The target is an Hpt domain-containing protein from Vibrio.

Target sequence: PADMQHHMATVYLETMTEDLEALKAHLHEPKHLLQTVHKIKGGLAQIGLERIHQSALLTEQLGRSDSPLYQTALERLITDLELSVNDVHHWVTQHT

Starting binder sequence: MDRKELKKLLAEAIAFFFFYGGIEVSLDEIREVFDELSDEEIDDLLNAAEEAYEEAKEENGDIPSLSEAIQNSEDFQDYLNDFYDKYLKR

Every structure and outcome here is a computed prediction, and no binding has been measured.

## Mutant 1

The first substitution is Leu27→Val, in the binder's second helix, where leucine rests against the target's Gln61. Predicted affinity is much lower.

Valine still reaches Gln61, and binder Ser65 picks up target Pro68, but hydrogen bonds from binder Lys8 to the target's Ser65 backbone and from binder Asp28 to Gln61 disappear. The shorter side chain may shift how the binder sits.

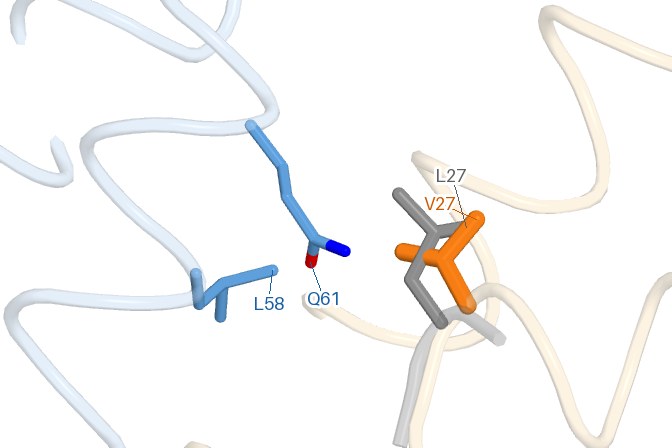
Leu27→Val near target Leu58 and Gln61, with the old side chain in gray, the new one in orange and target residues in blue. In every panel, a dashed line is a polar contact in that particular model; the discussion ignores those that don't recur across predictions.

## Mutant 2

The starting design now receives Lys8→Gln/Phe19→Tyr/Leu27→Gln/Ser67→Val. Besides Lys8 and Leu27, this replaces first-helix Phe19, which lies across the target's Arg51, Gln54, Ser55 and Leu58, and fourth-helix Ser67, which meets target Leu69. The mutant ranks far worse.

No reliable binding arrangement emerges. Adding polarity at 19 and 27 could be costly, but the effects cannot be separated.

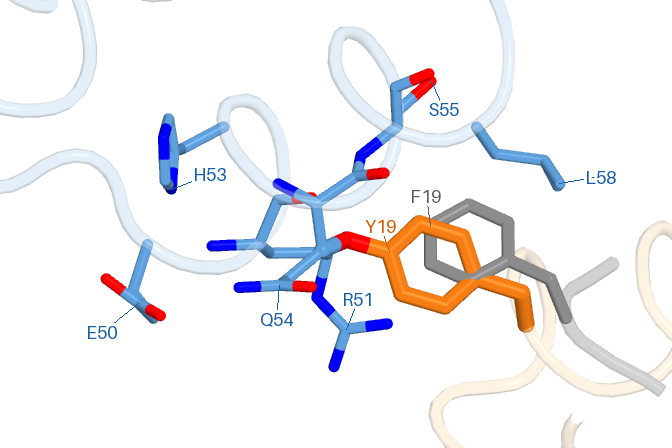
Phe19→Tyr with target residues including Arg51, Gln54, Ser55 and Leu58.

## Mutant 3

Leu27→Ile keeps the size of the side chain beside target Gln61 but changes its shape. This is predicted to weaken binding.

Isoleucine touches target Leu58 as well as Gln61, yet the Lys8 and Asp28 hydrogen bonds go, just as with valine. Both replacements branch right next to the backbone, which may suit this spot less well than leucine's more distant fork.

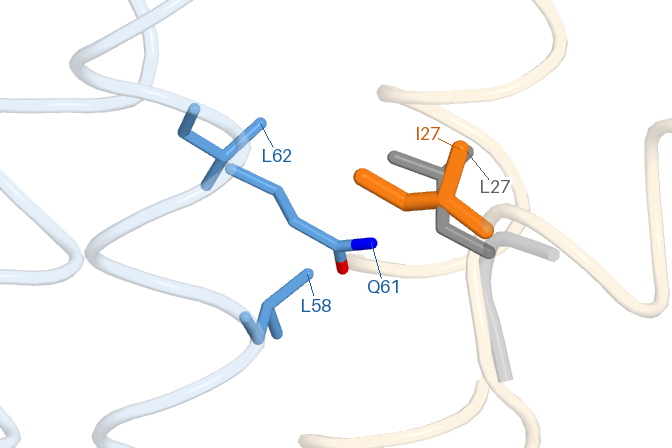
Leu27→Ile beside target Leu58, Gln61 and Leu62.

## Mutant 4

Next comes Lys8→Gln/Glu12→Gln/Phe16→Thr/Ser67→Tyr. In the binder's first helix, Glu12 leans on target Leu62 and hydrogen-bonds to target Ser65, while Phe16 covers target Leu69, Thr72 and Ala73. The modelled interaction gets much weaker.

Gln8 makes no lasting contact, Gln12 bonds to target Ser67 instead, and Thr16 keeps only Leu69. Binder Arg31 gains a hydrogen bond to target Ser65, but binder Tyr20 loses its bond to target Ser55. Reduced nonpolar coverage is one plausible contributor.

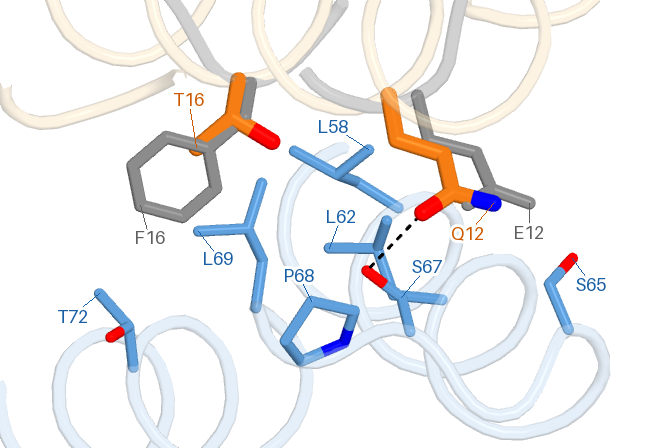
Glu12→Gln and Phe16→Thr with target Leu62, Ser65, Ser67, Leu69 and Thr72.

## Mutant 5

Phe16→Met/Phe19→Ala/Tyr20→Thr/Leu27→Lys replaces the first helix's contacting aromatics along with the leucine beside target Gln61. Tyr20 normally hydrogen-bonds to target Ser55 and lies against Arg76. The result ranks far lower.

The binder has no dependable placement, perhaps because alanine and threonine cannot fill the space the rings occupied.

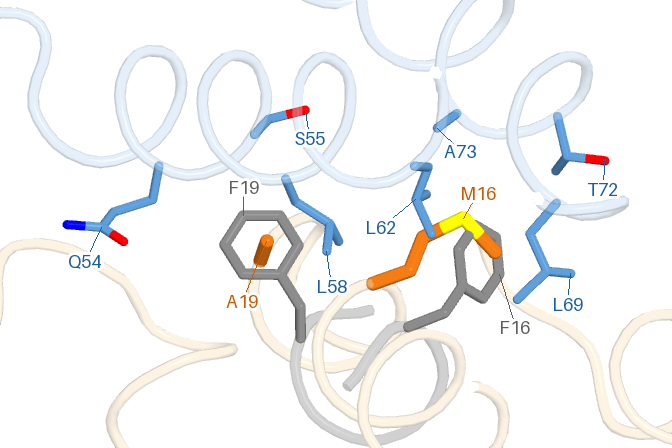
Phe16→Met and Phe19→Ala facing target Gln54, Ser55, Leu58, Leu69, Thr72 and Ala73.

## Mutant 6

Leu9→Val/Phe16→Leu/Phe19→Trp/Tyr20→Trp changes the same aromatic row, plus a leucine that only grazes target Pro68. Predicted affinity is far lower.

Val9 meets target Pro68 and Leu69, and Leu16 shifts toward Leu58 and Leu62. Trp19 gains a backbone hydrogen bond with target Arg51 but leaves Ser55 and Leu58, while Trp20 touches Thr72 and Arg76 without bonding to Ser55. Binder Leu27 and Asp28 lose target Gln61. The larger rings may force a poorer fit.

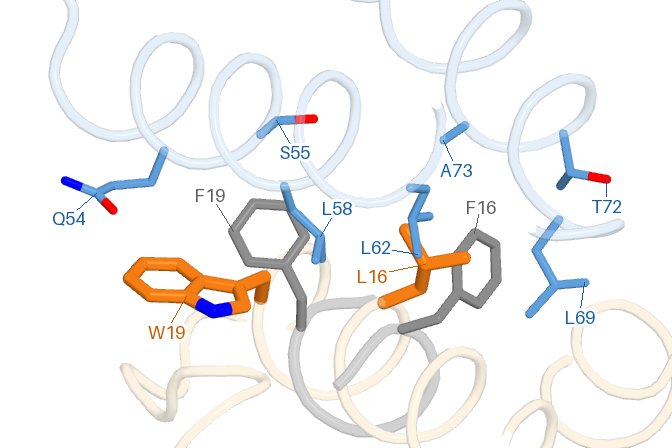
Phe19→Trp and Phe16→Leu among target Gln54, Ser55, Leu58, Leu62 and Leu69.

## Mutant 7

Ile14→Met alters a first-helix residue that has no consistent contact with the target. The substitution is predicted to strengthen binding, and this mutant replaces the starting design as the current lead.

Methionine does not engage the target either, though binder Lys8 now also rests against target Ser65. The contacts do not really explain the gain, which may come indirectly through the binder's own helix.

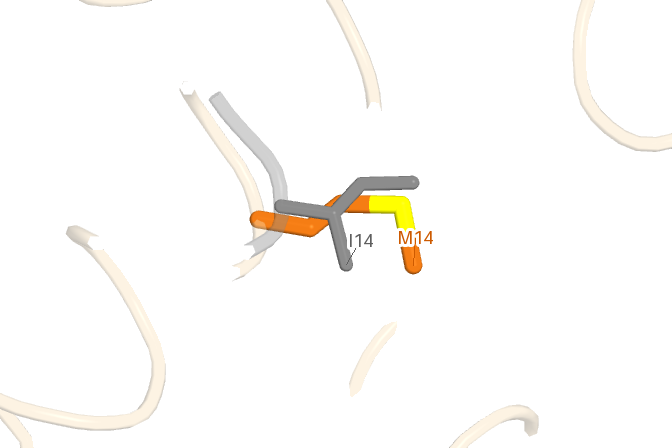
Ile14→Met, with no target residue near enough to draw.

## Mutant 8

In the current lead, Glu12 touches target Leu62 and hydrogen-bonds to target Ser65 and Ser67. Glu12→Asp keeps its charge while shortening it by one carbon. The mutant ranks lower.

Aspartate holds on to Leu62 and Ser67 but loses the Ser65 bond. Glutamate's extra length probably lets it span the gap between the serines.

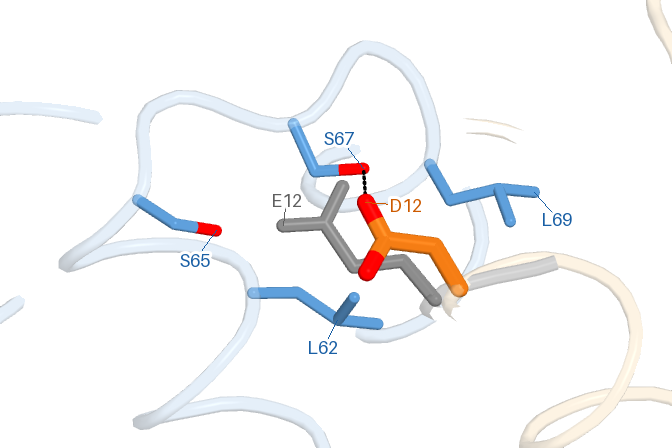
Glu12→Asp beside target Leu62, Ser65, Ser67 and Leu69.

## Mutant 9

Phe16→Met puts a flexible chain in place of the ring over target Leu69, Thr72 and Ala73. Predicted affinity is about the same, so the current lead keeps phenylalanine.

Methionine retains Thr72 and Ala73 and trades Leu69 for target Leu58 and Leu62. This largely nonpolar patch appears to accept a sizeable hydrophobic side chain without requiring a ring.

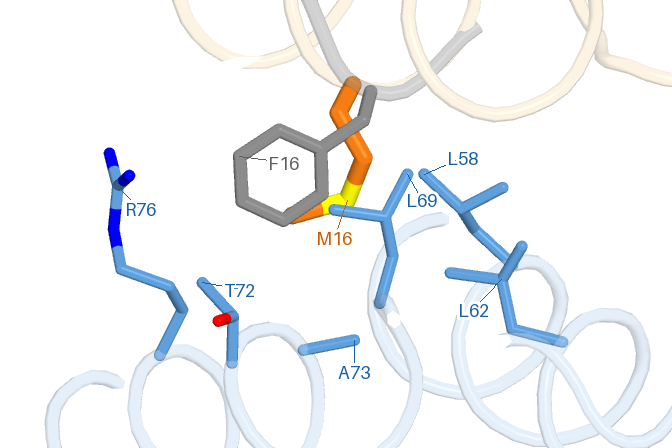
Phe16→Met with target Leu58, Leu62, Leu69, Thr72, Ala73 and Arg76.

## Mutant 10

Glu5→Tyr/Ile23→Lys/Glu58→Asp/Ser67→Phe reaches into the binder's first helix, the following loop, and the third and fourth helices. Of the old residues, only Ser67 regularly touches the target, at Leu69. The modelled interaction gets stronger, and these substitutions join Met14 in the current lead.

Phe67 sits on Leu69, Lys23 brushes target Arg51, and Tyr5 and Asp58 make no persistent contact. Binder Glu12 settles against target Ser67, while Lys8 keeps only its hydrogen bond at target Ser65. A phenyl ring is a natural partner for leucine, but no substitution can take the credit alone.

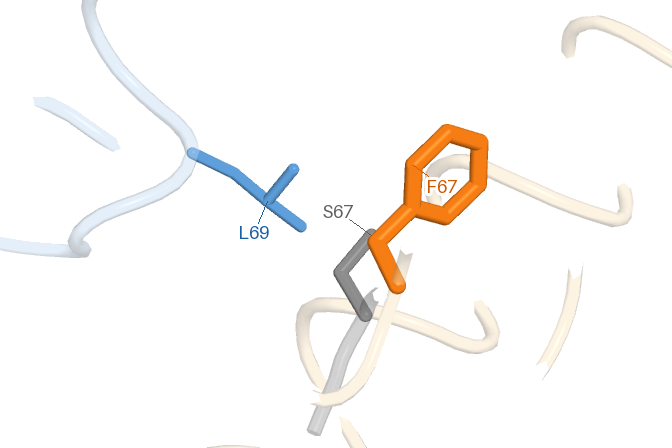
Ser67→Phe next to target Leu69.

## Mutant 11

Glu12→Asp returns in this new background, where glutamate still contacts target Leu62, Ser65 and Ser67. It ranks worse than the current lead.

Asp12 bonds to Ser67 but not Ser65, and binder Phe16 loses target Leu69. The repeated pattern suggests that charge is not enough without reach.

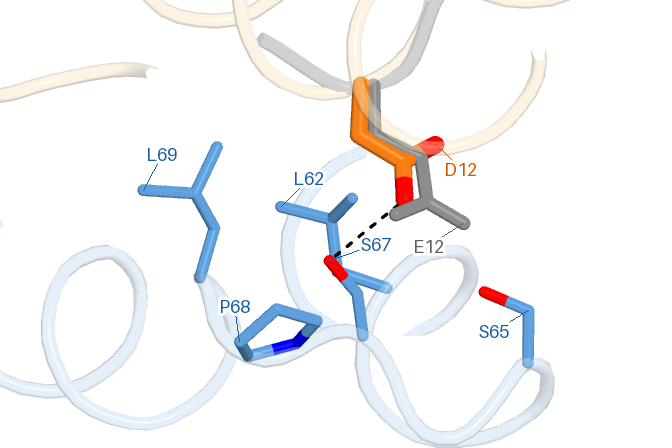
Glu12→Asp with target Leu62, Ser65, Ser67, Pro68 and Leu69.

## Mutant 12

Lys8→Ser/Phe19→Ile/Leu27→Gly/Arg31→Lys replaces the binder residues at target Ser65 and Gln61, including Arg31, which just skims Ser65. It also changes Phe19, which now has a backbone hydrogen bond with target Arg51 on top of its ring contacts. The combination is predicted to weaken binding greatly.

No convincing complex forms. Every replacement is smaller, so lost surface is a likely factor, and glycine may also loosen the second helix.

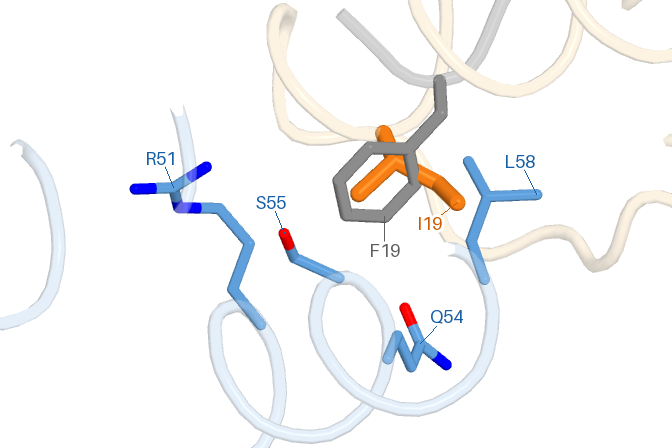
Phe19→Ile facing target Arg51, Gln54, Ser55 and Leu58.

## Mutant 13

Leu9→Tyr/Glu12→His/Tyr20→Gln/Asp28→Ser swaps out the serine-bonding Glu12 and Tyr20. In the current lead, Leu9 rests on target Pro68 and Asp28 only just reaches target Gln61. This one ranks much lower.

The binder's position is too uncertain to read contacts from. Disturbing hydrogen bonds at both ends of the contact surface could be responsible.

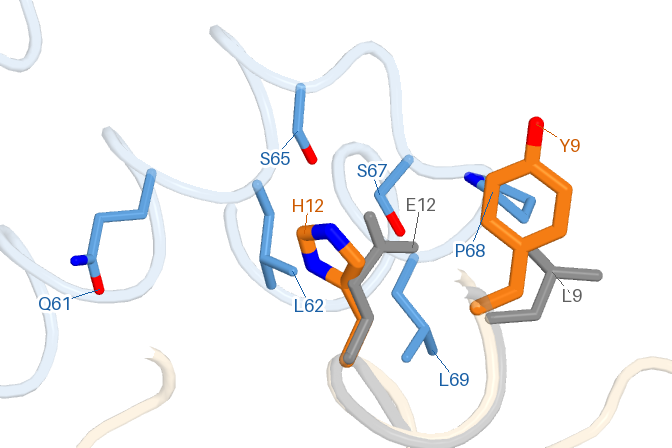
Glu12→His and Leu9→Tyr, overlaid on the earlier design's pose, near target Leu62, Ser65, Ser67 and Pro68.

## Mutant 14

Lys8→Tyr/Glu12→Asp/Phe16→Asn/Phe67→Tyr changes the binder residues bonded to target Ser65 and the phenylalanines on target Leu69. Predicted affinity ends up far lower.

There is no trustworthy docked structure. Asp12 is already unfavorable alone, and a small polar asparagine at 16 would probably be a poor match for the hydrophobic patch.

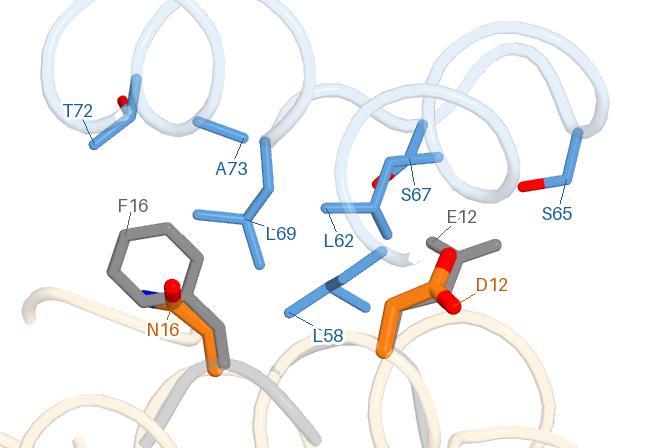
Glu12→Asp and Phe16→Asn, overlaid on the earlier design's pose, near target Leu62, Ser65, Ser67, Leu69 and Thr72.

## Mutant 15

Glu12→Gly removes the whole side chain that meets target Leu62, Ser65 and Ser67. The modelled interaction becomes far weaker.

This substitution alone leaves the binder without a well-defined place on the target. Glutamate seems to be an anchor, although glycine's tendency to destabilize helices may add to the damage.

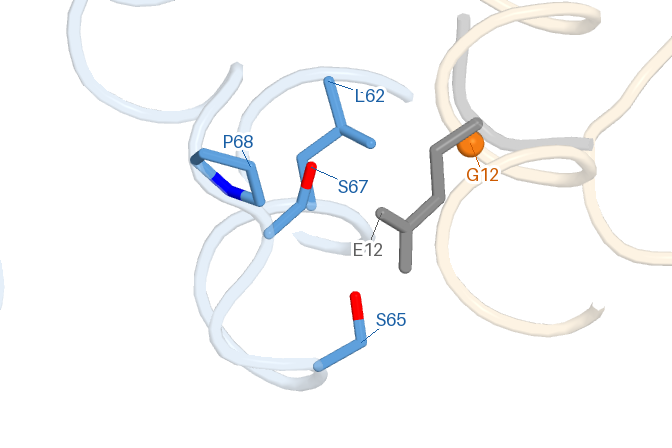
Glu12→Gly near target Leu62, Ser65, Ser67 and Pro68.

## Mutant 16

Phe19→Val/Tyr20→Trp/Gly22→Glu/Arg31→Asn alters the rings around target Ser55, a loop glycine that grazes target Arg51, and the arginine near target Ser65. The mutant ranks much worse.

Val19 keeps Ser55 and Leu58 but loses Arg51 and Gln54, and Trp20 keeps Arg76 without the Ser55 bond. Asn31 falls out of contact and binder Lys8 loses its hydrogen bond. New contacts, from Glu22 to Arg51 and from binder Ala15 and Phe16 to Leu58, apparently cannot compensate.

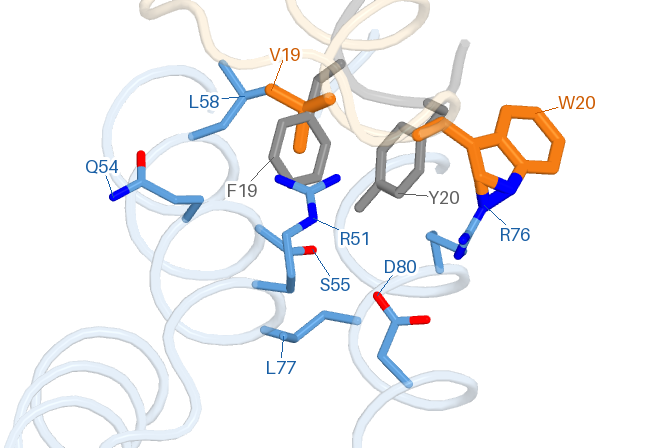
Phe19→Val and Tyr20→Trp with target Arg51, Gln54, Ser55, Leu58 and Arg76.

## Mutant 17

Leu9→Phe/Glu12→His/Ala15→Tyr/Phe19→Leu runs along the first helix's contact face, from target Pro68 to Arg51. Ala15 makes only glancing contact with target Leu58. Together, these are predicted to weaken binding sharply.

The complex cannot be placed with confidence. Losing Glu12 is a reasonable suspect, though tyrosine at 15 might also crowd the interface.

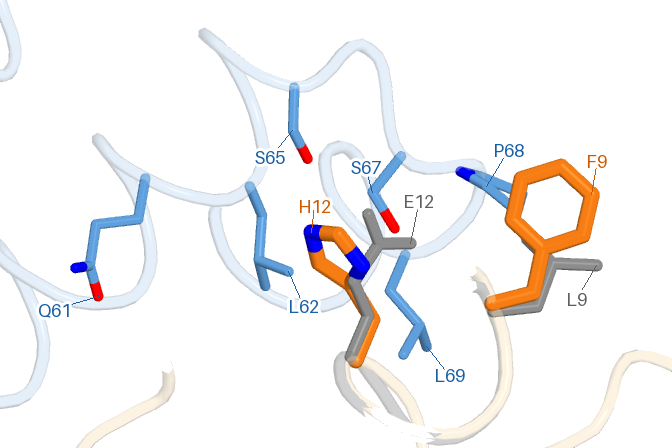
Glu12→His and Leu9→Phe, overlaid on the earlier design's pose, near target Leu62, Ser65, Ser67, Pro68 and Leu69.

## Mutant 18

Ala13→Arg introduces a long, charged side chain where the first helix lightly brushes target Leu69. It ranks far below the current lead.

Arginine presses against Leu69 and no other contact is lost, so the contacts alone do not explain the drop. Bulk and charge may be unwelcome beside this hydrophobic residue.

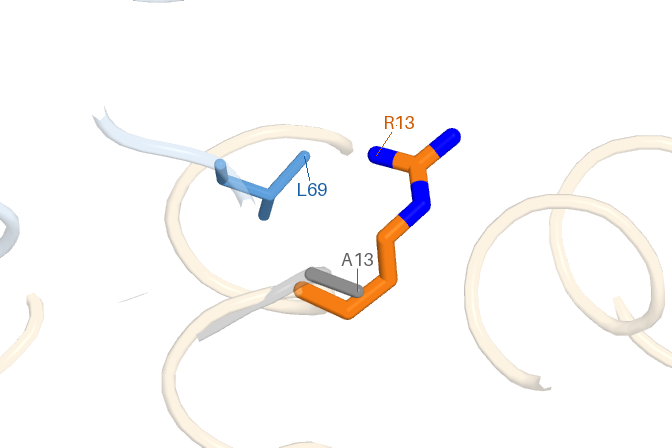
Ala13→Arg beside target Leu69.

## Mutant 19

Phe16→Tyr adds a hydroxyl to the ring over target Leu69, Thr72 and Ala73. The modelled interaction is essentially unchanged, and phenylalanine stays.

Tyrosine keeps Thr72 and Ala73 but lets go of Leu69, as methionine did. The hydroxyl finds no hydrogen-bond partner on the target, and the retained bulk seems sufficient.

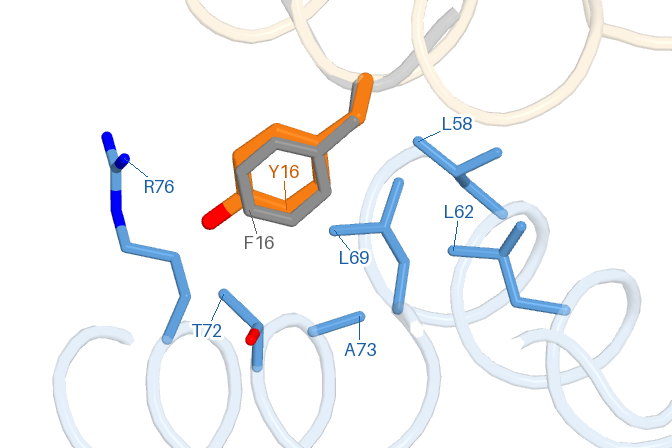
Phe16→Tyr with target Leu58, Leu62, Leu69, Thr72, Ala73 and Arg76.

## What this target wants

The best design overall is mutant 10, which carries Glu5→Tyr/Ile14→Met/Ile23→Lys/Glu58→Asp/Ser67→Phe. It ranks higher than the start, and its interface is predicted with confidence.

Final binder sequence: MDRKYLKKLLAEAMAFFFFYGGKEVSLDEIREVFDELSDEEIDDLLNAAEEAYEEAKDENGDIPSLFEAIQNSEDFQDYLNDFYDKYLKR

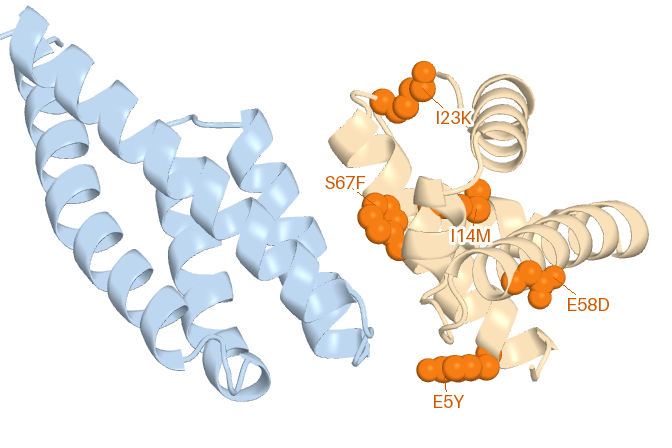
The final complex, with the target in pale blue, the binder in pale orange and side chains that differ from the start as orange spheres.

The predictions favor a binder whose first helix carries most of the interface. Position 12 needs glutamate's reach to bond with the target's Ser65 and Ser67, flanked by Lys8 at the Ser65 backbone and Leu9 on Pro68. Position 16 suits a large, mostly nonpolar side chain over target Thr72 and Ala73, with phenylalanine, methionine and tyrosine performing similarly.

Phe19, across the target's Arg51 to Leu58 stretch, and Tyr20, at Ser55 and Arg76, look worth keeping, although they, like Lys8 and Leu9, are only ever changed alongside other residues. Beyond that helix, the predictions favor leucine at 27 against target Gln61, and they accommodate phenylalanine at 67 against target Leu69.

They argue against aspartate or glycine at 12, arginine at 13, valine or isoleucine at 27, and replacing several core contacts at once. The predicted gains come from leaving that core intact and changing residues at its edge or outside it.